Engineer: The target is a DUF3299 domain-containing protein from Burkholderiales: MSHTSISLARPTRRTWLAMGAALALPLPALAAPFNEIAWTDLVPQGWDPAKSMRDQPGLAGLSDTDPRAQEMLDELRKIWDNAPTVPTMAGRSVKLPGYLVPLEEGKDGIREFLLVPYFGACIHTPPPPSNQIVLGRAAKPFKGLRTMDAVWASGTLQIERAASSMGVASYVMQVERVVKYQGS
The starting minibinder is: MKEEAKKVIKEIFKEFKGLVINENFILPFRMLAQYILHAKGLPYFTSEESIKKLKKEVLKELKKQ

Predicted complex (target, then binder):
């Protein structure tokens, strides 16, 4: 009996069975389904918004009141509001860190917001390009967060142009969760 | 970090020589500079005052050439 028990206890066979059983155990939602992305993942490789401005001859001597300065500003705004997107990002479950810009807040909390990549964007500085703004639509309104709070926004990313008073977004997120950002 | 961001902004000024000569192109420059700093991972806030100061510094450097 002891010899048979020792042979049956050989690590290779019992280890295989134990590993097999452990692999068969259901893992309840251990990881959030949201994969972390960076703002650079939303920009097509090789996109250079400065190229058209570098290719503009005769920029010397421009002022804010010069008609050519206004033309340059109009061209830059067109580039900014029509920034290209990354098609493979559509439909992905993601989380993205950014700064909160509330757009619509009801009795139950914030329902719609912009997520922006750096402090002051759309508030203290001109808006970033549209591929660097995400419109968040909160499935459940949330409270306890303020303008320019750093947050993680988690949800399903979509490619959709959305104009607002604070800027133009080329991405919309159907937001499932917004939590305060705790790190740098 | 701040010095690295200033170096980047000065390089942009030099690349767009016409913009450096233009006294009142601050807004288009801020839009571009802020994006480039963001794209490089440099957390720098481009105020109008800081941009005007760096423009003056670059103009002095270009006149010495």
């Amino acid at each position: 009996m002891s010899h048979t028990s020792i042979s049956l206890a050989r690590p290779t066979r019992r280890t295989w069975l134990a590993m097999g059983a452990a692999l068969a155990l259901p893992l309840p939602a251990l990881a959030a389904p949201f994969n972390e992305i960076a703002w650079t993942d939303l920009v097509p490789q090789g996109w250079d918004p400065a190229k058209s401005m570098r290719d503009q001859p005769g920029l010397a001597g421009l002022s804010d009141t010069d008609p050519r300065a206004q033309e340059m500003l109009d061209e830059l705004r067109k580039i900014w509001d029509n920034a290209p997107t990354v098609p493979t990002m559509a439909g992905r479950s993601v989380k993205l860190p950014g700064y909160l810009v509330p757009l619509e807040e009801g009795k139950d909390g914030i329902r719609e917001f912009l997520l922006v990549p750096y402090f002051g964007a759309c508030i203290h500085t001109p808006p970033p390009p549209s591929n660097q703004i995400v419109l968040g639509r909160a499935a459940k309104p949330f409270k306890g967060l303020r303008t320019m709070d750093a947050v993680w926004a988690s949800g399903t990313l979509q490619i959709e142009r959305a104009a607002s008073s604070m800027g133009v977004a080329s991405y919309v997120m159907q937001v499932e969760r917004v939590v305060k950002y705790q790190g740098s | 970090m701040k010095e690295e961001a200033k170096k980047v902004i000065k390089e942009i000024f030099k690349e767009f020589k016409g913009l450096v000569i233009n006294e009142n192109f601050i807004l288009p420059f801020r839009m571009l500079a802020q994006y480039i700093l963001h794209a490089k991972g440099l957390p720098y806030f481009t105020s109008e005052e800081s941009i005007k100061k760096l423009k003056k510094e670059v103009l002095k450097e270009l006149k010495k050439q």
Where do they meet?

Analyst: Binder helix 1 lies against target Met53, Arg54 and Met72. Helix 2 covers a largely hydrophobic surface including target Leu73, Trp80, Tyr118 and Pro126. All structures and outcomes here are computed, not measured. Each variant carries binder substitutions and is compared with the reference, the best design so far.

Engineer: Would Leu19Ile + Ile21Lys + Ala33Val + Gln34Asn hurt the binder's grip?

Analyst: Yes, predicted binding weakens sharply. Leu19 and Gln34 originally touch target Met72 and Tyr118, but the variant has no reliable placement, so the cause is unclear.

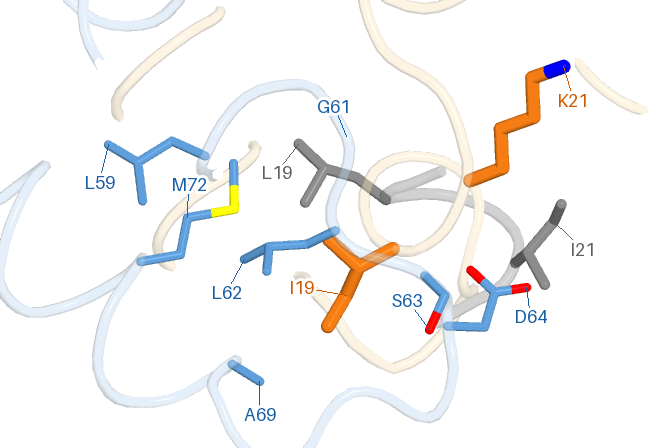
Leu19Ile and Ile21Lys near target Leu62 and Met72, with old side chains gray, new ones orange and target residues blue. In every panel, a dashed line is a polar contact in that particular model; the text goes by what most predictions agree on, which may be fewer bonds.

Engineer: Does Ile9Phe + Gln34Asn give the target a stronger partner?

Analyst: No, a weaker one in the prediction, with an uncertain pose. The shorter asparagine might not reach target Tyr118, though added bulk at position 9, outside the interface, could also matter.

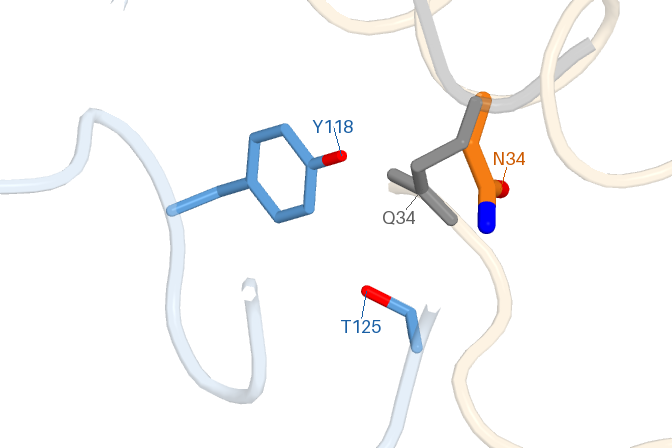
Gln34Asn near target Tyr118 and Thr125.

Engineer: Is Phe16Met + Leu19Glu + Leu27Met + Phe45His a stronger binder?

Analyst: No, it is predicted to be weaker and finds no dependable position. Phe16, Leu19 and Leu27 pack against target Met53, Met72 and Leu73 respectively. Losing a ring and introducing charge may disturb that oily surface.

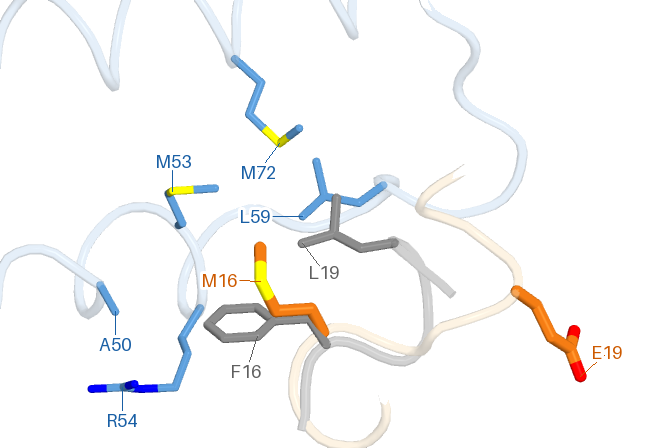
Leu19Glu and Phe16Met, overlaid on the earlier pose, near target Met53, Arg54 and Met72.

Engineer: I'm considering ordering Glu23Leu + Pro28Tyr. Does it bind better or worse?

Analyst: Much worse, by prediction, and its placement is unresolved. Glu23 has no stable contact, but Pro28 rests on target Leu73, where tyrosine may be too large.

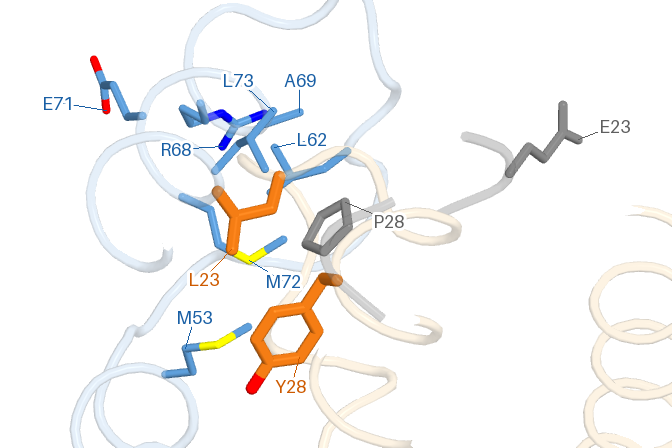
Pro28Tyr and Glu23Leu, overlaid on the earlier pose, near target Ala69, Met72 and Leu73.

Engineer: Would Ile12Leu + Gly18Glu + Tyr44Pro loosen the grip?

Analyst: No, predicted binding improves, and this becomes the reference. Pro44 meets target Tyr118, which Tyr44 does not, perhaps by stiffening the binder's loop. Leu12 stays off the target and Glu18 only grazes it. Binder Phe25 and Leu32 gain target Leu62 and Met53, and Asn24 hydrogen-bonds to target Asp64's backbone, while binder Leu19 and Gln34 lose their packing.

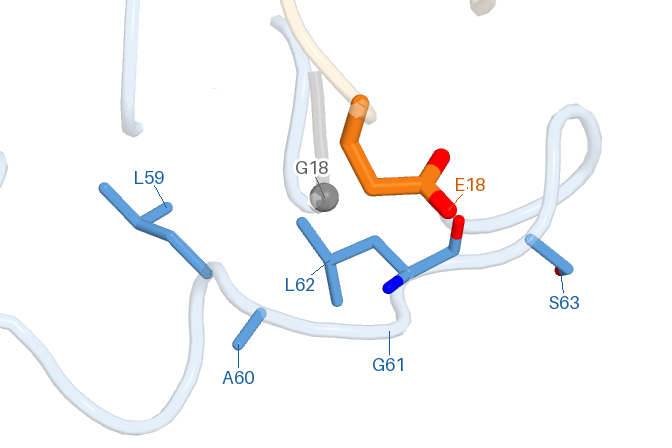
Gly18Glu beside target Leu59, Gly61 and Leu62.

Engineer: Does Glu18Phe + Leu19Asn + Phe25Tyr + Arg30Lys make a stronger partner?

Analyst: No, a weaker one is expected. The pose shifts, and although Phe18 reaches target Met72, position 25 leaves target Leu62, Ala69 and Met72 for Asp64. Tyrosine's hydroxyl may suit that nonpolar patch poorly. Hydrogen bonds to the backbone of target Ser63 and Asp64 also disappear.

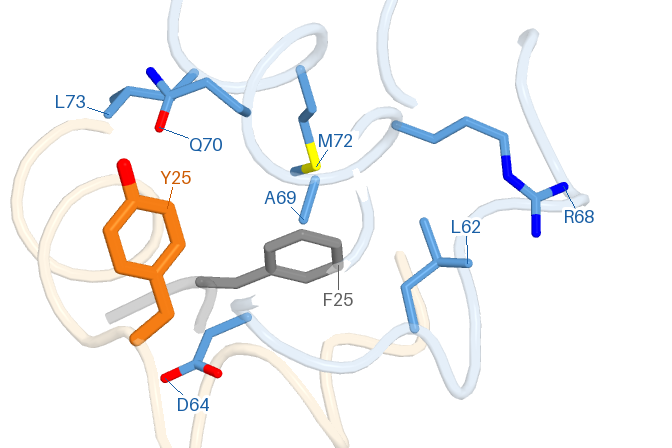
Phe25Tyr near target Leu62, Asp64, Ala69 and Met72.

Engineer: Is Glu18Asp + Leu27Phe + Tyr35His stronger than the reference?

Analyst: No, it is modelled as weaker. His35 keeps target Pro49, Trp80 and Pro129 but loses Trp47, and Phe27 keeps target Pro126 but loses Leu73. A new hydrogen bond from binder Gln34 to target Pro126's backbone apparently cannot make up for the thinner packing.

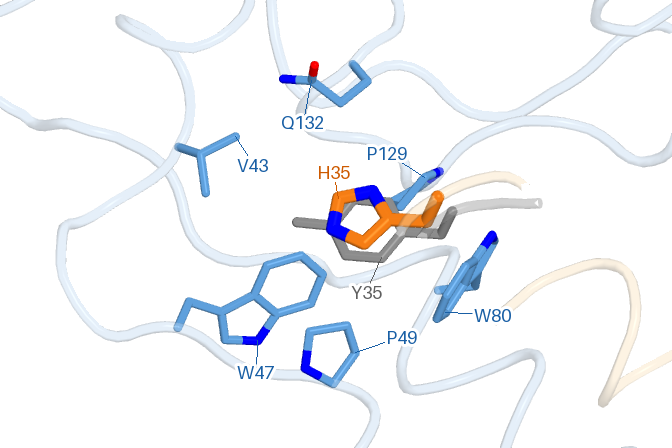
Tyr35His among target Trp47, Pro49, Trp80 and Pro129.

Engineer: Would I get better or worse binding from Glu15Trp + Phe16Ala + Leu32Phe + Tyr35Ser?

Analyst: Predicted binding drops steeply, with no trustworthy pose. The variant removes Glu15's salt bridge to target Arg54, strips two aromatic contacts, and enlarges Leu32 beside target Trp80. Any of these could be responsible.

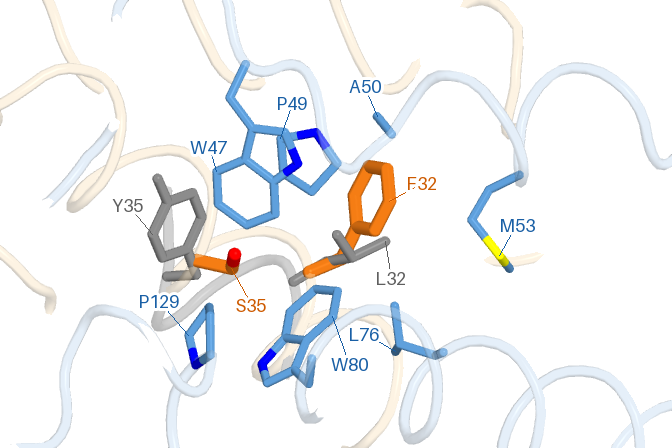
Tyr35Ser and Leu32Phe near target Trp47, Met53 and Trp80.

Engineer: Would Lys14Glu + Arg30Ile hurt the grip?

Analyst: No, the predicted grip improves, making this the reference. Neither new residue holds a steady contact, and position 30 gives up target Pro126. However, binder Thr46 now packs against target Phe119, and binder Glu48 against target His124, with a backbone-to-backbone hydrogen bond. The benefit seems indirect, and comes despite lost bonds to target Ser63 and Asp64.

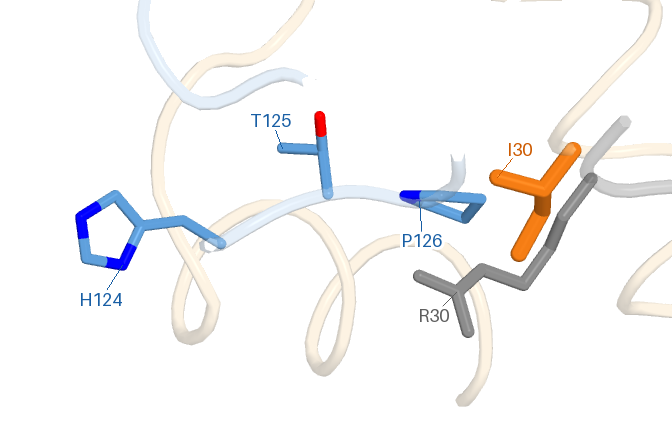
Arg30Ile near target His124, Thr125 and Pro126.

Engineer: Does Leu19Ala + Ile21Val + Leu32Ser offer a stronger partner?

Analyst: No, a far weaker one is predicted, without a settled pose. In the reference, Leu19 touches target Leu59, Ile21 target Leu62, and Leu32 target Pro49, Ala50 and Met53. Shrinking all three probably leaves hydrophobic surface uncovered.

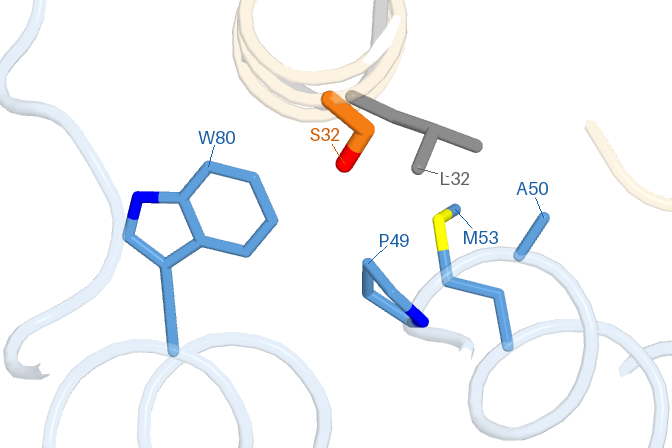
Leu32Ser, overlaid on the earlier pose, near target Pro49, Ala50 and Met53.

Engineer: Is Ile21Lys + Met31Ile + Pro44Tyr a stronger binder?

Analyst: No, it is computed to be much weaker, and its position is uncertain. Flexible Met31 spans target Trp80, Pro126 and Pro127, which branched isoleucine may not manage. The variant also puts charge beside target Leu62 and removes the proline against target Tyr118.

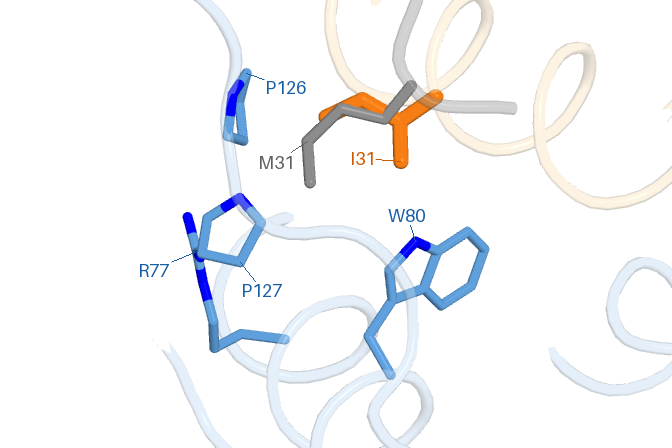
Met31Ile near target Trp80, Pro126 and Pro127.

Engineer: If I order Phe16Met + Leu32Ile + Tyr35Leu + Ser47Phe, is binding better or worse?

Analyst: Far worse in the prediction, with no clear docking position. The new side chains are all hydrophobic, so shape may matter too. Leucine, for instance, lacks the flat ring that Tyr35 sets among the target's tryptophans and prolines.

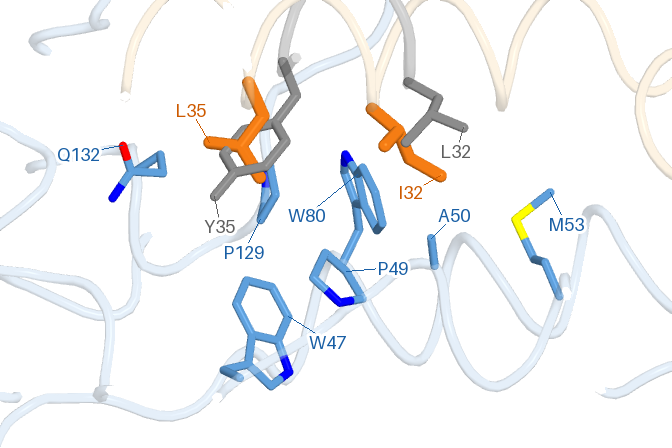
Tyr35Leu and Leu32Ile near target Trp47, Pro49, Trp80 and Pro129.

Engineer: Would Met31Pro + Pro44Ser + Glu48Lys weaken the hold?

Analyst: Yes, it is expected to weaken greatly. Pro31 keeps target Trp80 but loses Pro126 and Pro127, and may distort helix 2. Ser44 still touches target Tyr118, but Lys48 lets go of target His124. New bonds to target Asp64 do not appear to compensate.

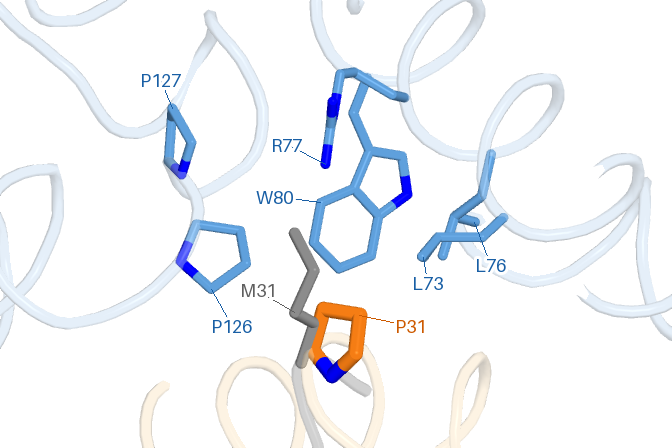
Met31Pro near target Trp80, Pro126 and Pro127.

Engineer: Does Phe25Val + Pro44Ile give the target a stronger partner?

Analyst: No, a much weaker one, as modelled. Phe25 covers target Ala69, Met72, Leu73 and Leu76, whereas valine reaches only Met72, suggesting it is too small. Ile44 retains target Tyr118, but nearby binder Thr46 loses target Phe119, so both substitutions may contribute.

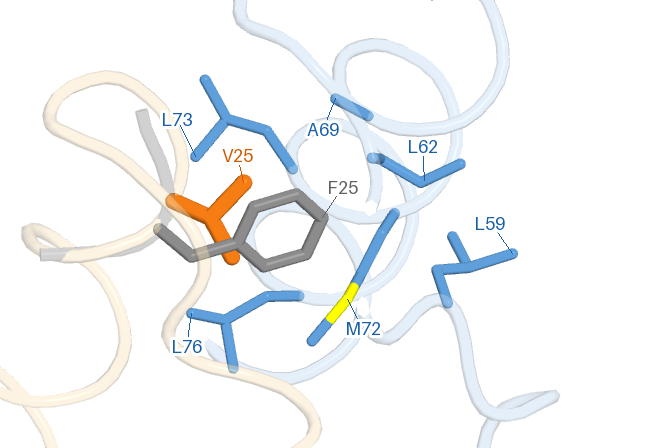
Phe25Val near target Ala69, Met72, Leu73 and Leu76.

Engineer: Is Phe45Ser + Ser47Tyr stronger than the reference?

Analyst: No, predicted binding is far weaker. Both original residues only brush the target, yet neighbouring Thr46 and Glu48 lose target Phe119 and His124. The pair may help shape the binder's loop for those contacts.

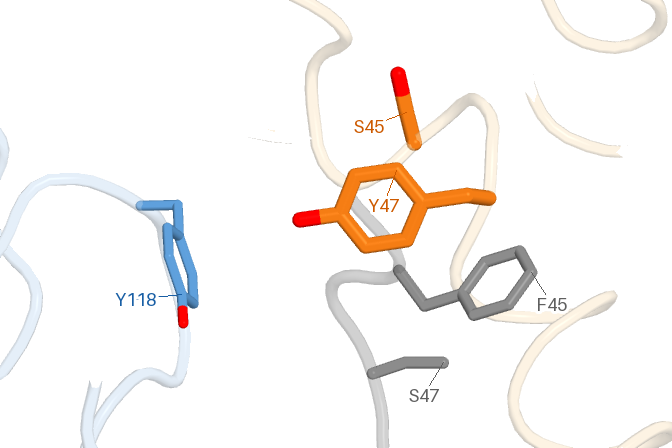
Ser47Tyr and Phe45Ser near target Tyr118, with the old binder overlaid on the new pose.

Engineer: Would an order of Leu19Ile + Asn24Leu + Ala39Gln + Leu59Lys bind better or worse?

Analyst: Better, by prediction, so it becomes the reference. Ile19 extends its packing from target Leu59 to Arg54 and Ala60, and Leu24 gains target Ala69. Gln39 hydrogen-bonds to target Gln132, which alanine's side chain cannot do, while binder Lys59 stays off the interface. Binder residues 18, 22 and 23 add hydrogen bonds along the target's Gly61–Asp64 loop. No single substitution can take the credit, and Leu19Ile also appears in an earlier, poorer variant.

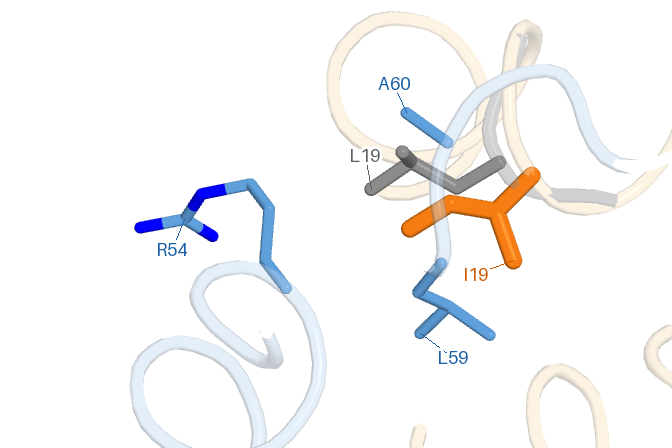
Leu19Ile against target Arg54, Leu59 and Ala60.

Engineer: Which design is best overall?

Analyst: That last one, with a confidently modelled interface and far better predicted binding than the start. It carries Ile12Leu + Lys14Glu + Gly18Glu + Leu19Ile + Asn24Leu + Arg30Ile + Ala39Gln + Tyr44Pro + Leu59Lys.
Its sequence is: MKEEAKKVIKELFEEFKEIVINELFILPFIMLAQYILHQKGLPPFTSEESIKKLKKEVKKELKKQ

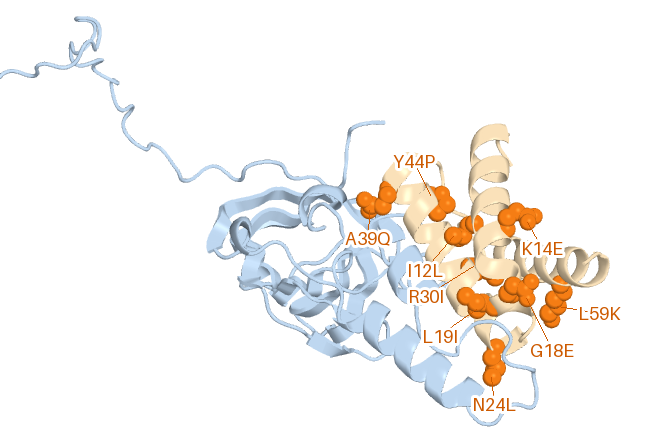
The final complex, with the target pale blue, the binder pale orange and side chains that differ from the start as orange spheres.

Engineer: What does this target want from a binder?

Analyst: The predictions favor a closely fitted hydrophobic face. That means Phe25 and compact Pro28 against target Leu73 and Leu76, flexible Met31 between target Trp80 and Pro126, and Phe16 and Leu32 over target Ala50 and Met53. Aromatic Tyr35 belongs among target Trp47, Pro49 and Trp80, with aliphatic side chains at binder positions 19 and 24.

Around that face, they favor Glu15 pairing with target Arg54, Gln39 bonding to target Gln132, and backbone hydrogen bonds to the target's Gly61–Asp64 loop and His124. The binder's loop does best with Pro44, Phe45 and Ser47 intact.

They argue against shrinking the central hydrophobic side chains, making them polar, crowding position 28 or putting proline at 31. Since substitutions always come in groups, each of these preferences is an inference.